Designing a minibinder for a thioredoxin family protein

The target is a thioredoxin family protein from Gemmatimonadota.

Target sequence: MTNVITKARYYEGETFAEFIARPTIKNREMWVALTHRVAIPLEISARVEALHGQWHLLVLSEDWCGDSINIVPIVAKLTESVSNMDMRILERDQNLDIMDAHLTNGKSRSIPIVILVNPKFQECGWWGPRPRELQKWVVEKGMQLPKDERYKQIRTYYARDHGLTTMREIVEMLEECCVRGPALTAGAG

Starting binder sequence: QPMTDFEKALASASPSMREVLLALNDTPEVRAVSEDEKVELIVKLMLELGIDPDDGDPEPYLRRLAQ

Modelled complex:
Amino acid sequence: MTNVITKARYYEGETFAEFIARPTIKNREMWVALTHRVAIPLEISARVEALHGQWHLLVLSEDWCGDSINIVPIVAKLTESVSNMDMRILERDQNLDIMDAHLTNGKSRSIPIVILVNPKFQECGWWGPRPRELQKWVVEKGMQLPKDERYKQIRTYYARDHGLTTMREIVEMLEECCVRGPALTAGAG
Amino acid sequence: QPMTDFEKALASASPSMREVLLALNDTPEVRAVSEDEKVELIVKLMLELGIDPDDGDPEPYLRRLAQ
Repeated sequence: MTNVITKARYYEGETFAEFIARPTIKNREMWVALTHRVAIPLEISARVEALHGQWHLLVLSEDWCGDSINIVPIVAKLTESVSNMDMRILERDQNLDIMDAHLTNGKSRSIPIVILVNPKFQECGWWGPRPRELQKWVVEKGMQLPKDERYKQIRTYYARDHGLTTMREIVEMLEECCVRGPALTAGAG
Repeated sequence: QPMTDFEKALASASPSMREVLLALNDTPEVRAVSEDEKVELIVKLMLELGIDPDDGDPEPYLRRLAQ
């Protein structure tokens, strides 16, 4: 297993509070507005709390990115709603080694990317750049539309979805990792 | 005593951003904004601010750094 993410590298990332507080952050008020809008269903937080150990979400993101602004607040609120998971943010453009290990369709440096790191600091999955249904639509139909129409559809999807599909897919990845993960199969230890 | 992030955003917001922030306030007695209206306001403001989805680099093998 190739481990591009060390514990030290993870903690070099910013917390969401630090990211939002940057004096230079682009579109701070919109980041705050979209964060305020997030509500984590109790069933989602309960599914995460049921898992053993401390989990980590490393997010590659940039503050100018229109997908990131709709997804990173979801990750932040999810991790805030539970006691056994945290997050850190690294910028894509300053961390191309990590980015190039997580290429969308093996080809593109798309963001955001959410990398799941287990309690033993082993990467066991990653998610991104969008909910599967949205990304499928983009690839199959959206890329054939004029840019303005494609972007309108993407923005509308996020605003209507309230991050529900995003949080469900991330928790599914977490649950799959817990069942399949090397830490759980390594003879308990 | 310290202002919340939401209160700080509201204090510094442009008129169009303030409209979005107020629409997303959870105070039921002052909100008359439907969910469809909230979606429209958010989508419109993102367009106005130039907040674009990232299409990514479709050809990462080309090392798009230099020329």

All complexes here are modeled, and the binding outcomes drawn from them are predictions, not measurements.

Step 1 makes the binder mutations Leu21Lys, Asp26Met, Val39Ser and Asp54Glu. In the starting design, our first incumbent, Leu21 rests on target Ala33, Val39 meets target Ala159 and Arg160, and the Asp54 backbone hydrogen-bonds to target Asp67 and Arg130. Predicted affinity falls sharply. The variant cannot be placed reliably on the target, perhaps because two nonpolar contact residues have turned polar.

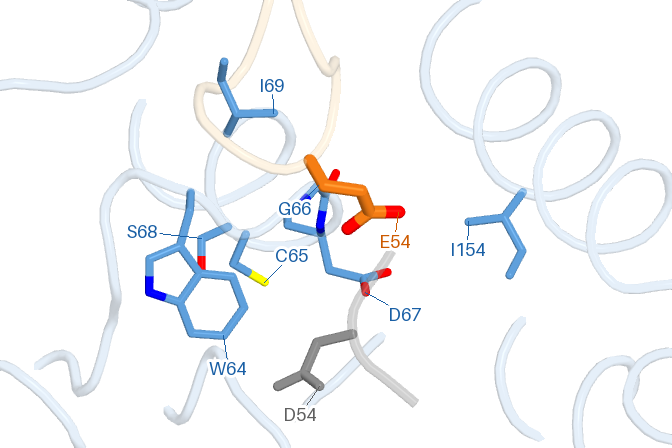
Asp54Glu overlaid on the incumbent's pose, with the old side chain gray, the new one orange and target residues, including Gly66 and Asp67, blue. Throughout, dashed lines are the polar contacts of just the one model drawn; the description keeps to bonds found in a majority of the models.

Step 2 tries Leu24Glu, Leu49His and Pro60Trp. Leu24 lies against target Ala33 and Arg37, Leu49 grazes target Asn27 and Met30, and Pro60 touches target Leu103. The variant is expected to be a weaker binder. Glu24 forms a salt bridge with Arg37, but this apparently cannot repay the loss of Ala33, Leu103 and contacts along the binder's first helix.

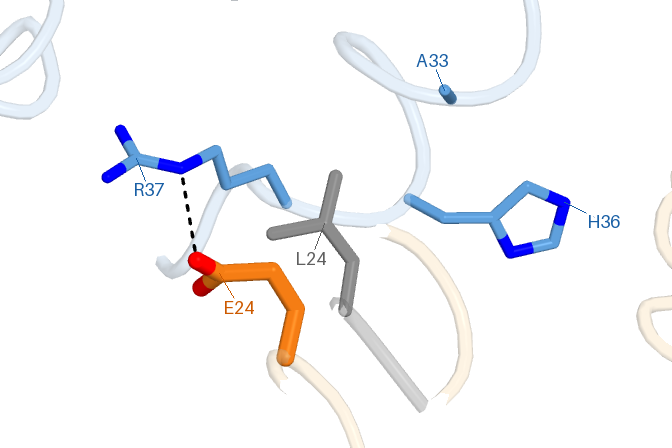
Leu24Glu beside target Ala33, His36 and Arg37.

Step 3 combines Ala13Leu, Leu45Arg, Asp52Arg and Pro58Phe. Leu45 touches target Met30, while the loop residue Asp52 pairs its backbone with target Gly66, leans on target Tyr151 and forms a salt bridge with target Arg155. Predicted affinity falls steeply, and no dependable complex emerges. Repulsion between the new Arg52 and target Arg155 may contribute.

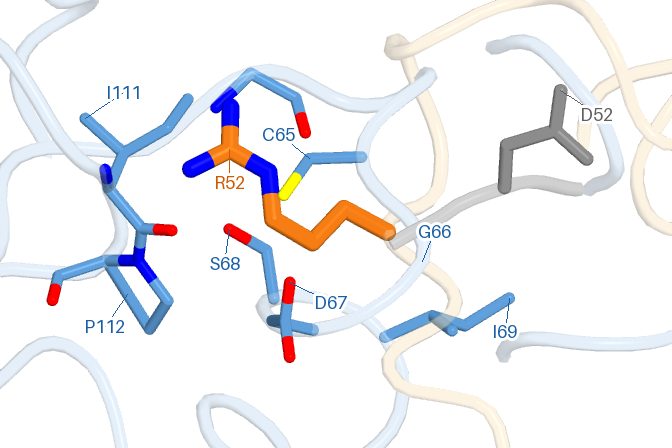
Asp52Arg overlaid on the incumbent's pose, with target Cys65, Gly66 and Asp67.

Step 4 brings Lys38Gly, Ile42Val, Asp52Tyr and Asp57Glu. Besides the salt-bridging Asp52, the main contact residue involved is Ile42, which sits against target Leu34 and Arg37. A much weaker binder is expected. Tyr52 keeps the backbone bond but cannot make the salt bridge, and the shorter Val42 meets target Ala159 in place of its former partners. Either loss could matter.

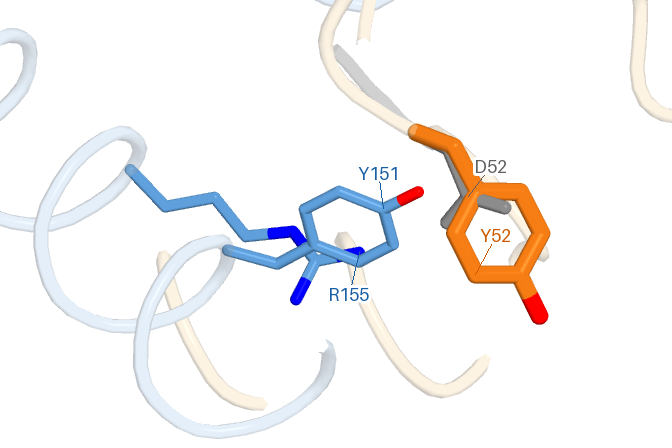
Asp52Tyr with target Tyr151 and Arg155.

Step 5 introduces Ser12Gly, Lys38Trp and Pro53His. Ser12 hydrogen-bonds to target Glu29, Lys38 brushes target Arg37, and Pro53 nestles against target Tyr151 and Ile154. Predicted affinity falls. Trp38 and His53 both add contacts, but the binder's first helix loses contacts with target Glu29 and Val32. Glycine removes a hydroxyl and may also loosen that helix.

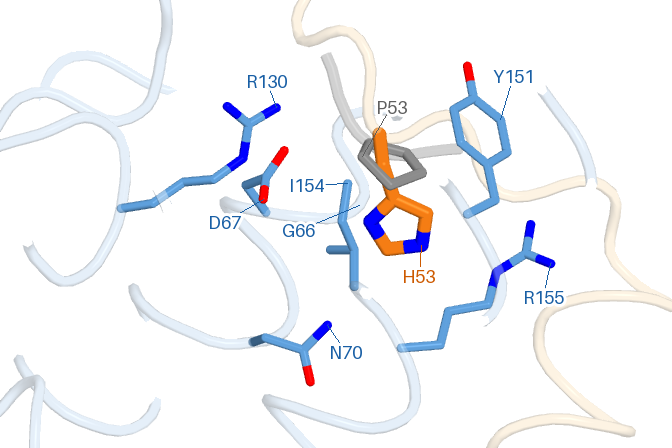
Pro53His among target Gly66, Arg130, Tyr151 and Ile154.

Step 6 tests Met17Phe, Glu35Tyr and Asp52Ser. Met17 lies on target Glu29 and Met30, and Glu35 pairs with target Arg37 and hydrogen-bonds to target His162. Predicted affinity drops a long way. The binding geometry becomes uncertain, plausibly because both acids that faced target arginines are gone.

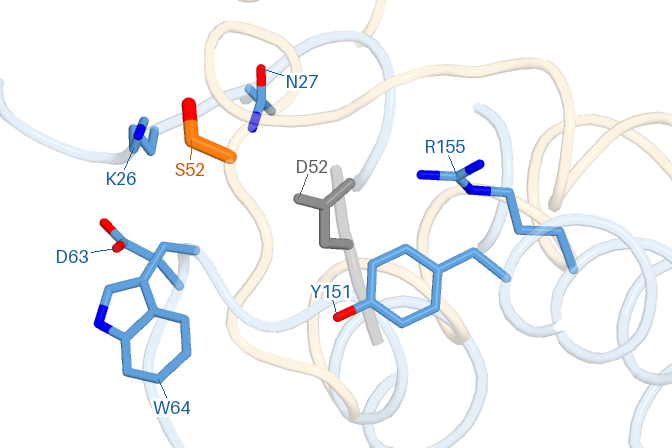
Asp52Ser overlaid on the incumbent's pose, with target Tyr151 and Arg155.

Step 7 makes Glu35Ser, Val43Gln, Asp52Glu and Pro53Leu. All are interface positions, with Val43 resting on target Arg155 and Thr156. This variant is expected to bind far more weakly, and it has no trustworthy placement. Keeping a negative charge at binder position 52 is evidently not enough amid these other changes.

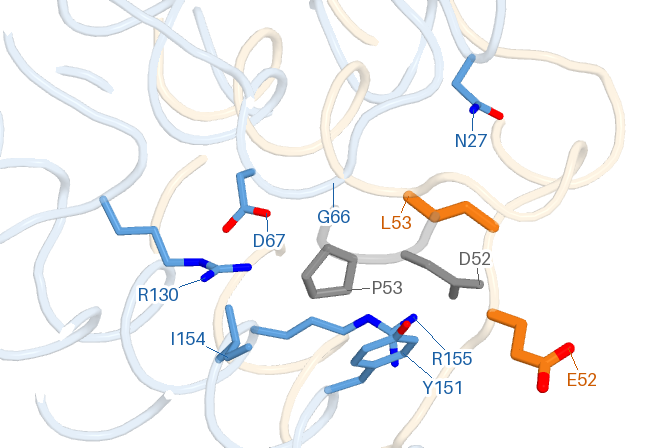
Asp52Glu and Pro53Leu overlaid on the incumbent's pose, with target Tyr151, Ile154 and Arg155.

Step 8 tries Asp5Leu, Met46Ile and Leu47Met. Asp5 touches target Val32, and Met46, in the fourth helix, reaches target Met30, Leu34 and Arg155, the last of which Leu47 skims. Predicted affinity falls heavily. Branched isoleucine may fit poorly where flexible methionine lay, though there is no reliable complex to show it.

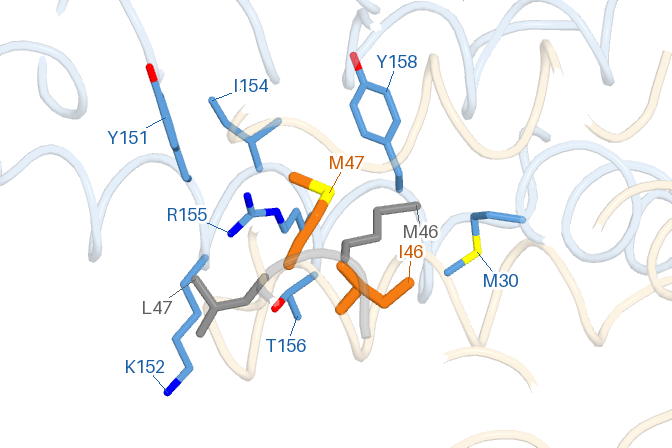
Met46Ile and Leu47Met overlaid on the incumbent's pose, with target Met30 and Arg155.

Step 9 combines Ala9Pro, Met17Gln, Ile51Pro and Glu59Asp. Ala9 and Met17 both meet target Glu29. Ile51 fits against target Asn27, Met30 and Ile69, its backbone bonded to target Arg155. The prediction is a much weaker binder. The binder shifts, Pro51 trades those partners for target Tyr151, and Asp52 loses its bond to target Gly66. Proline's constrained backbone may distort both the loop and the first helix.

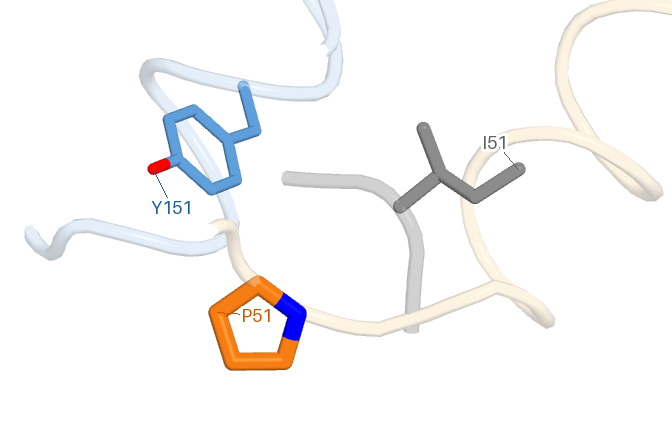
Ile51Pro beside target Tyr151, with the earlier binder laid onto the new pose.

Step 10 introduces Met46Asn, Ile51Trp, Asp54His and Pro60Leu. Met46 and Ile51 share target Met30, the Asp54 backbone holds target Asp67 and Arg130, and Pro60 meets target Leu103. Predicted affinity falls. In a shifted pose, Trp51 lies along target Trp64 to Gly66, but Asp52 loses its partners and His54 lacks the backbone bonds. The bulky tryptophan may displace the loop.

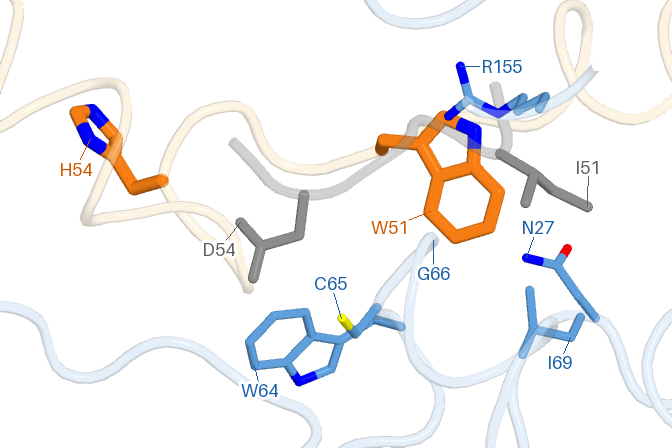
Ile51Trp and Asp54His with target Trp64, Cys65 and Gly66, the earlier binder laid onto the new pose.

Step 11 tests Val43Gln, Leu49His, Pro53Thr and Asp57Tyr. Val43 and Pro53 sit on the target helix bearing Tyr151 and Arg155, while the others make only glancing contact. There is a large fall in predicted affinity, with no settled binding mode. Polar replacements may suit these snug nonpolar contacts poorly.

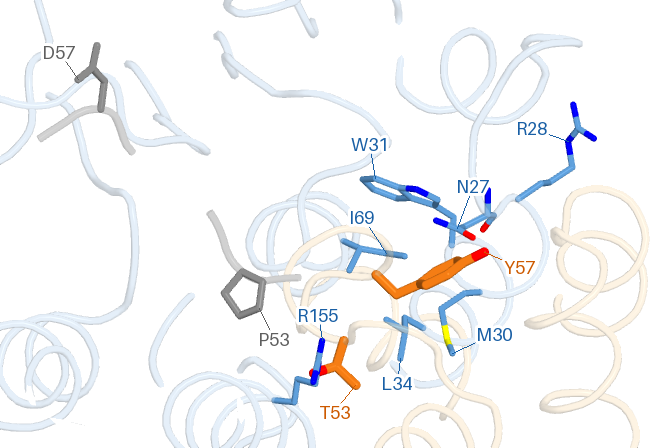
Pro53Thr and Asp57Tyr overlaid on the incumbent's pose, with target Asn27, Met30 and Arg155.

Step 12 makes Phe6Thr, Met17Tyr and Leu49Gln. Phe6 lies against target His36, and Met17 covers target Met30, which Leu49 just reaches. Far weaker binding is expected, and the complex is poorly defined. Losing the ring at binder position 6, or crowding position 17 with one, could be responsible.

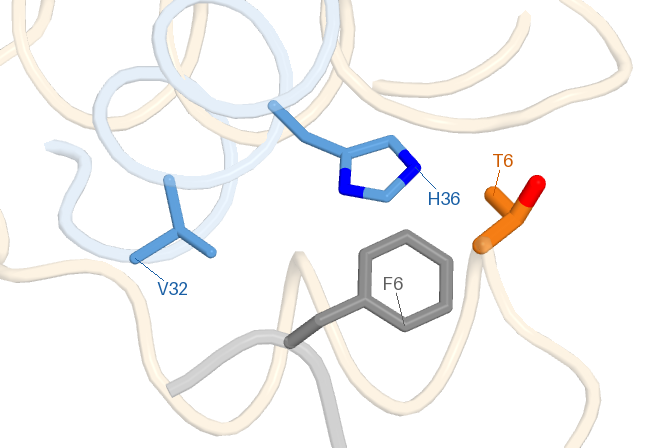
Phe6Thr overlaid on the incumbent's pose, with target Val32 and His36.

Step 13 tries Leu24Val, Asn25Asp, Gly56Asp and Glu59Asp. Leu24 touches target Ala33 and Arg37, Asn25 grazes target His36, Gly56 skims target Ser108 to Ser110, and Glu59 has no lasting partner. Predicted affinity rises, and this variant replaces the starting design as the incumbent. Val24 keeps leucine's partners. Asp56 gains a salt bridge with target Arg130, a hydrogen bond to target Gln135 and contact with target Val138 and Met143. That new anchor is the likeliest cause, although it is not tested alone.

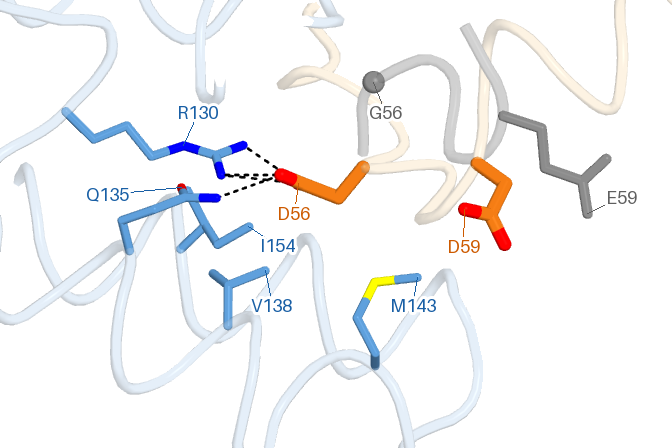
Gly56Asp and Glu59Asp with target Arg130, Gln135, Val138 and Met143, the earlier binder laid onto the new pose.

Step 14 applies Asp5Glu, Glu35Gln, Pro53Asp and Asp56His. Glu35 and Asp56 pair with target Arg37 and Arg130 respectively, Asp5 touches target Val32, and Pro53 rests on target Tyr151 and Ile154. The variant is expected to be a weaker binder than the new incumbent. Both salt bridges vanish and Asp53 sits near the like-charged target Asp67, suggesting a poorer electrostatic match.

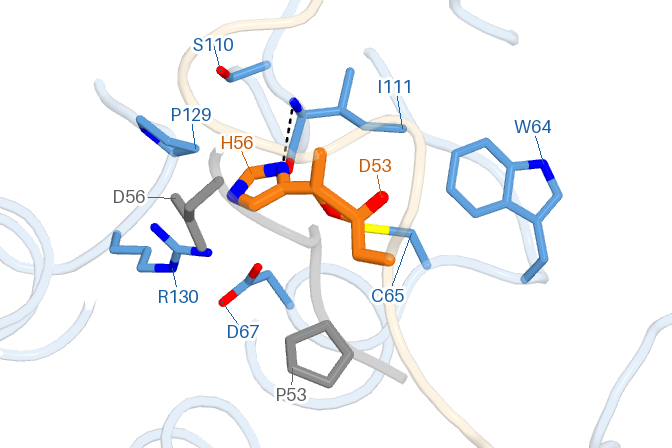
Asp56His and Pro53Asp with target Asp67, Ile111 and Arg130, the earlier binder laid onto the new pose.

Step 15 combines Ala9Val, Val24Gly, Lys38Arg and Pro53Ala. Ala9 and Val24 line the target helix running from Glu29 to Arg37, which Lys38 brushes, and Pro53 meets target Tyr151 and Ile154. Predicted affinity falls sharply. The binder shifts, Val9 and Gly24 disengage, and Ala53 loses Ile154. The lost packing seems to outweigh new hydrogen bonds from Arg38 to target Ala159 and His162.

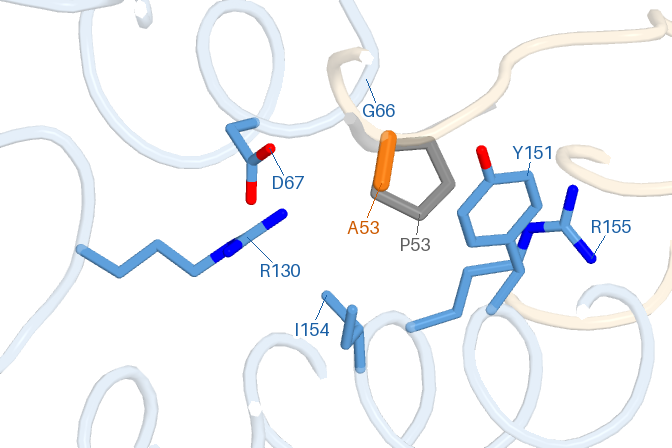
Pro53Ala with target Tyr151 and Ile154.

Step 16 introduces Asp25Asn, Met46Trp and Ile51Pro. Asp25 lightly touches target His36, while Met46 and Ile51 both engage target Met30 and Arg155. A far weaker binder is predicted. Trp46 and Pro51 find new neighbors, but the backbone bond from position 51 to Arg155 disappears, as do first-helix contacts with target Glu29. Added bulk and a stiffer loop may keep the binder from seating well.

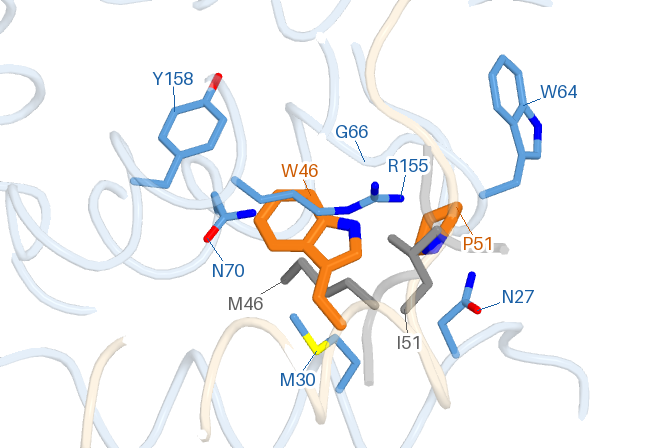
Met46Trp and Ile51Pro among target Met30, Trp64, Arg155 and Tyr158.

Step 17 tests Val30Gly, Leu45Gln and Met46Gln. Binder Val30 has no consistent target contact, Leu45 touches target Met30, and Met46 spans target Met30, Leu34 and Arg155. Predicted affinity rises, so these mutations join the incumbent. Both glutamines stay on Met30, Gln46 keeps Arg155, and binder Leu49 settles onto Met30, though binder Asp55 and Asp56 lose hydrogen bonds. Glutamine may preserve methionine's slender reach, but the contacts do not clearly explain the gain.

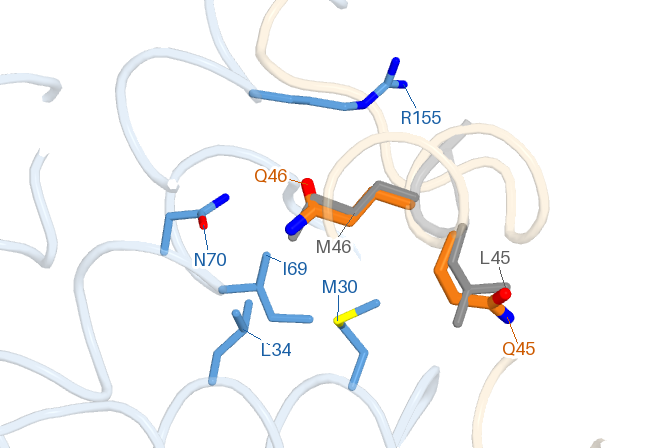
Met46Gln and Leu45Gln with target Met30, Leu34 and Arg155.

The best design is that of step 17, which carries Leu24Val, Asn25Asp, Val30Gly, Leu45Gln, Met46Gln, Gly56Asp and Glu59Asp. Its interface is modeled with confidence, and it is expected to be a much stronger binder than the starting design.

Final binder sequence: QPMTDFEKALASASPSMREVLLAVDDTPEGRAVSEDEKVELIVKQQLELGIDPDDDDPDPYLRRLAQ

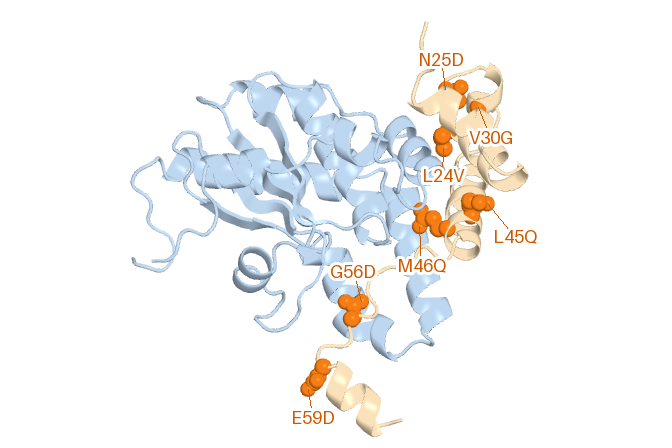
The final complex, with the target pale blue, the binder pale orange and side chains that differ from the start as orange spheres.

Because the mutations come in groups, preferences at single positions are inferences. The predictions favor a binder that offers acids to the target's arginines: Glu35 to Arg37, Asp52 to Arg155 and Asp56 to Arg130. They also favor keeping the binder loop from Ile51 to Asp54, where isoleucine and proline supply nonpolar packing and the backbone bonds to target Gly66, Asp67, Arg130 and Arg155. Every variant that alters this stretch has lower predicted affinity.

Along the target helix from Glu29 to Arg37, the favored binder has aromatic Phe6, small Ala9, hydrogen-bonding Ser12 and Asp25, and nonpolar Met17, Leu21, Val24 and Ile42. Its compact Val39 and Val43 cover the target helix from Arg155 to Arg160, and flexible, unbranched glutamines at binder positions 45 and 46 suit the surface around target Met30.

The predictions disfavor designs that remove the paired acids, put an acid at binder position 53 near target Asp67, place aromatic rings at binder positions 17, 46 or 51, or put proline at 51. Above all, they disfavor gaining new contacts at the expense of the loop's anchors or the first helix's hold on the target.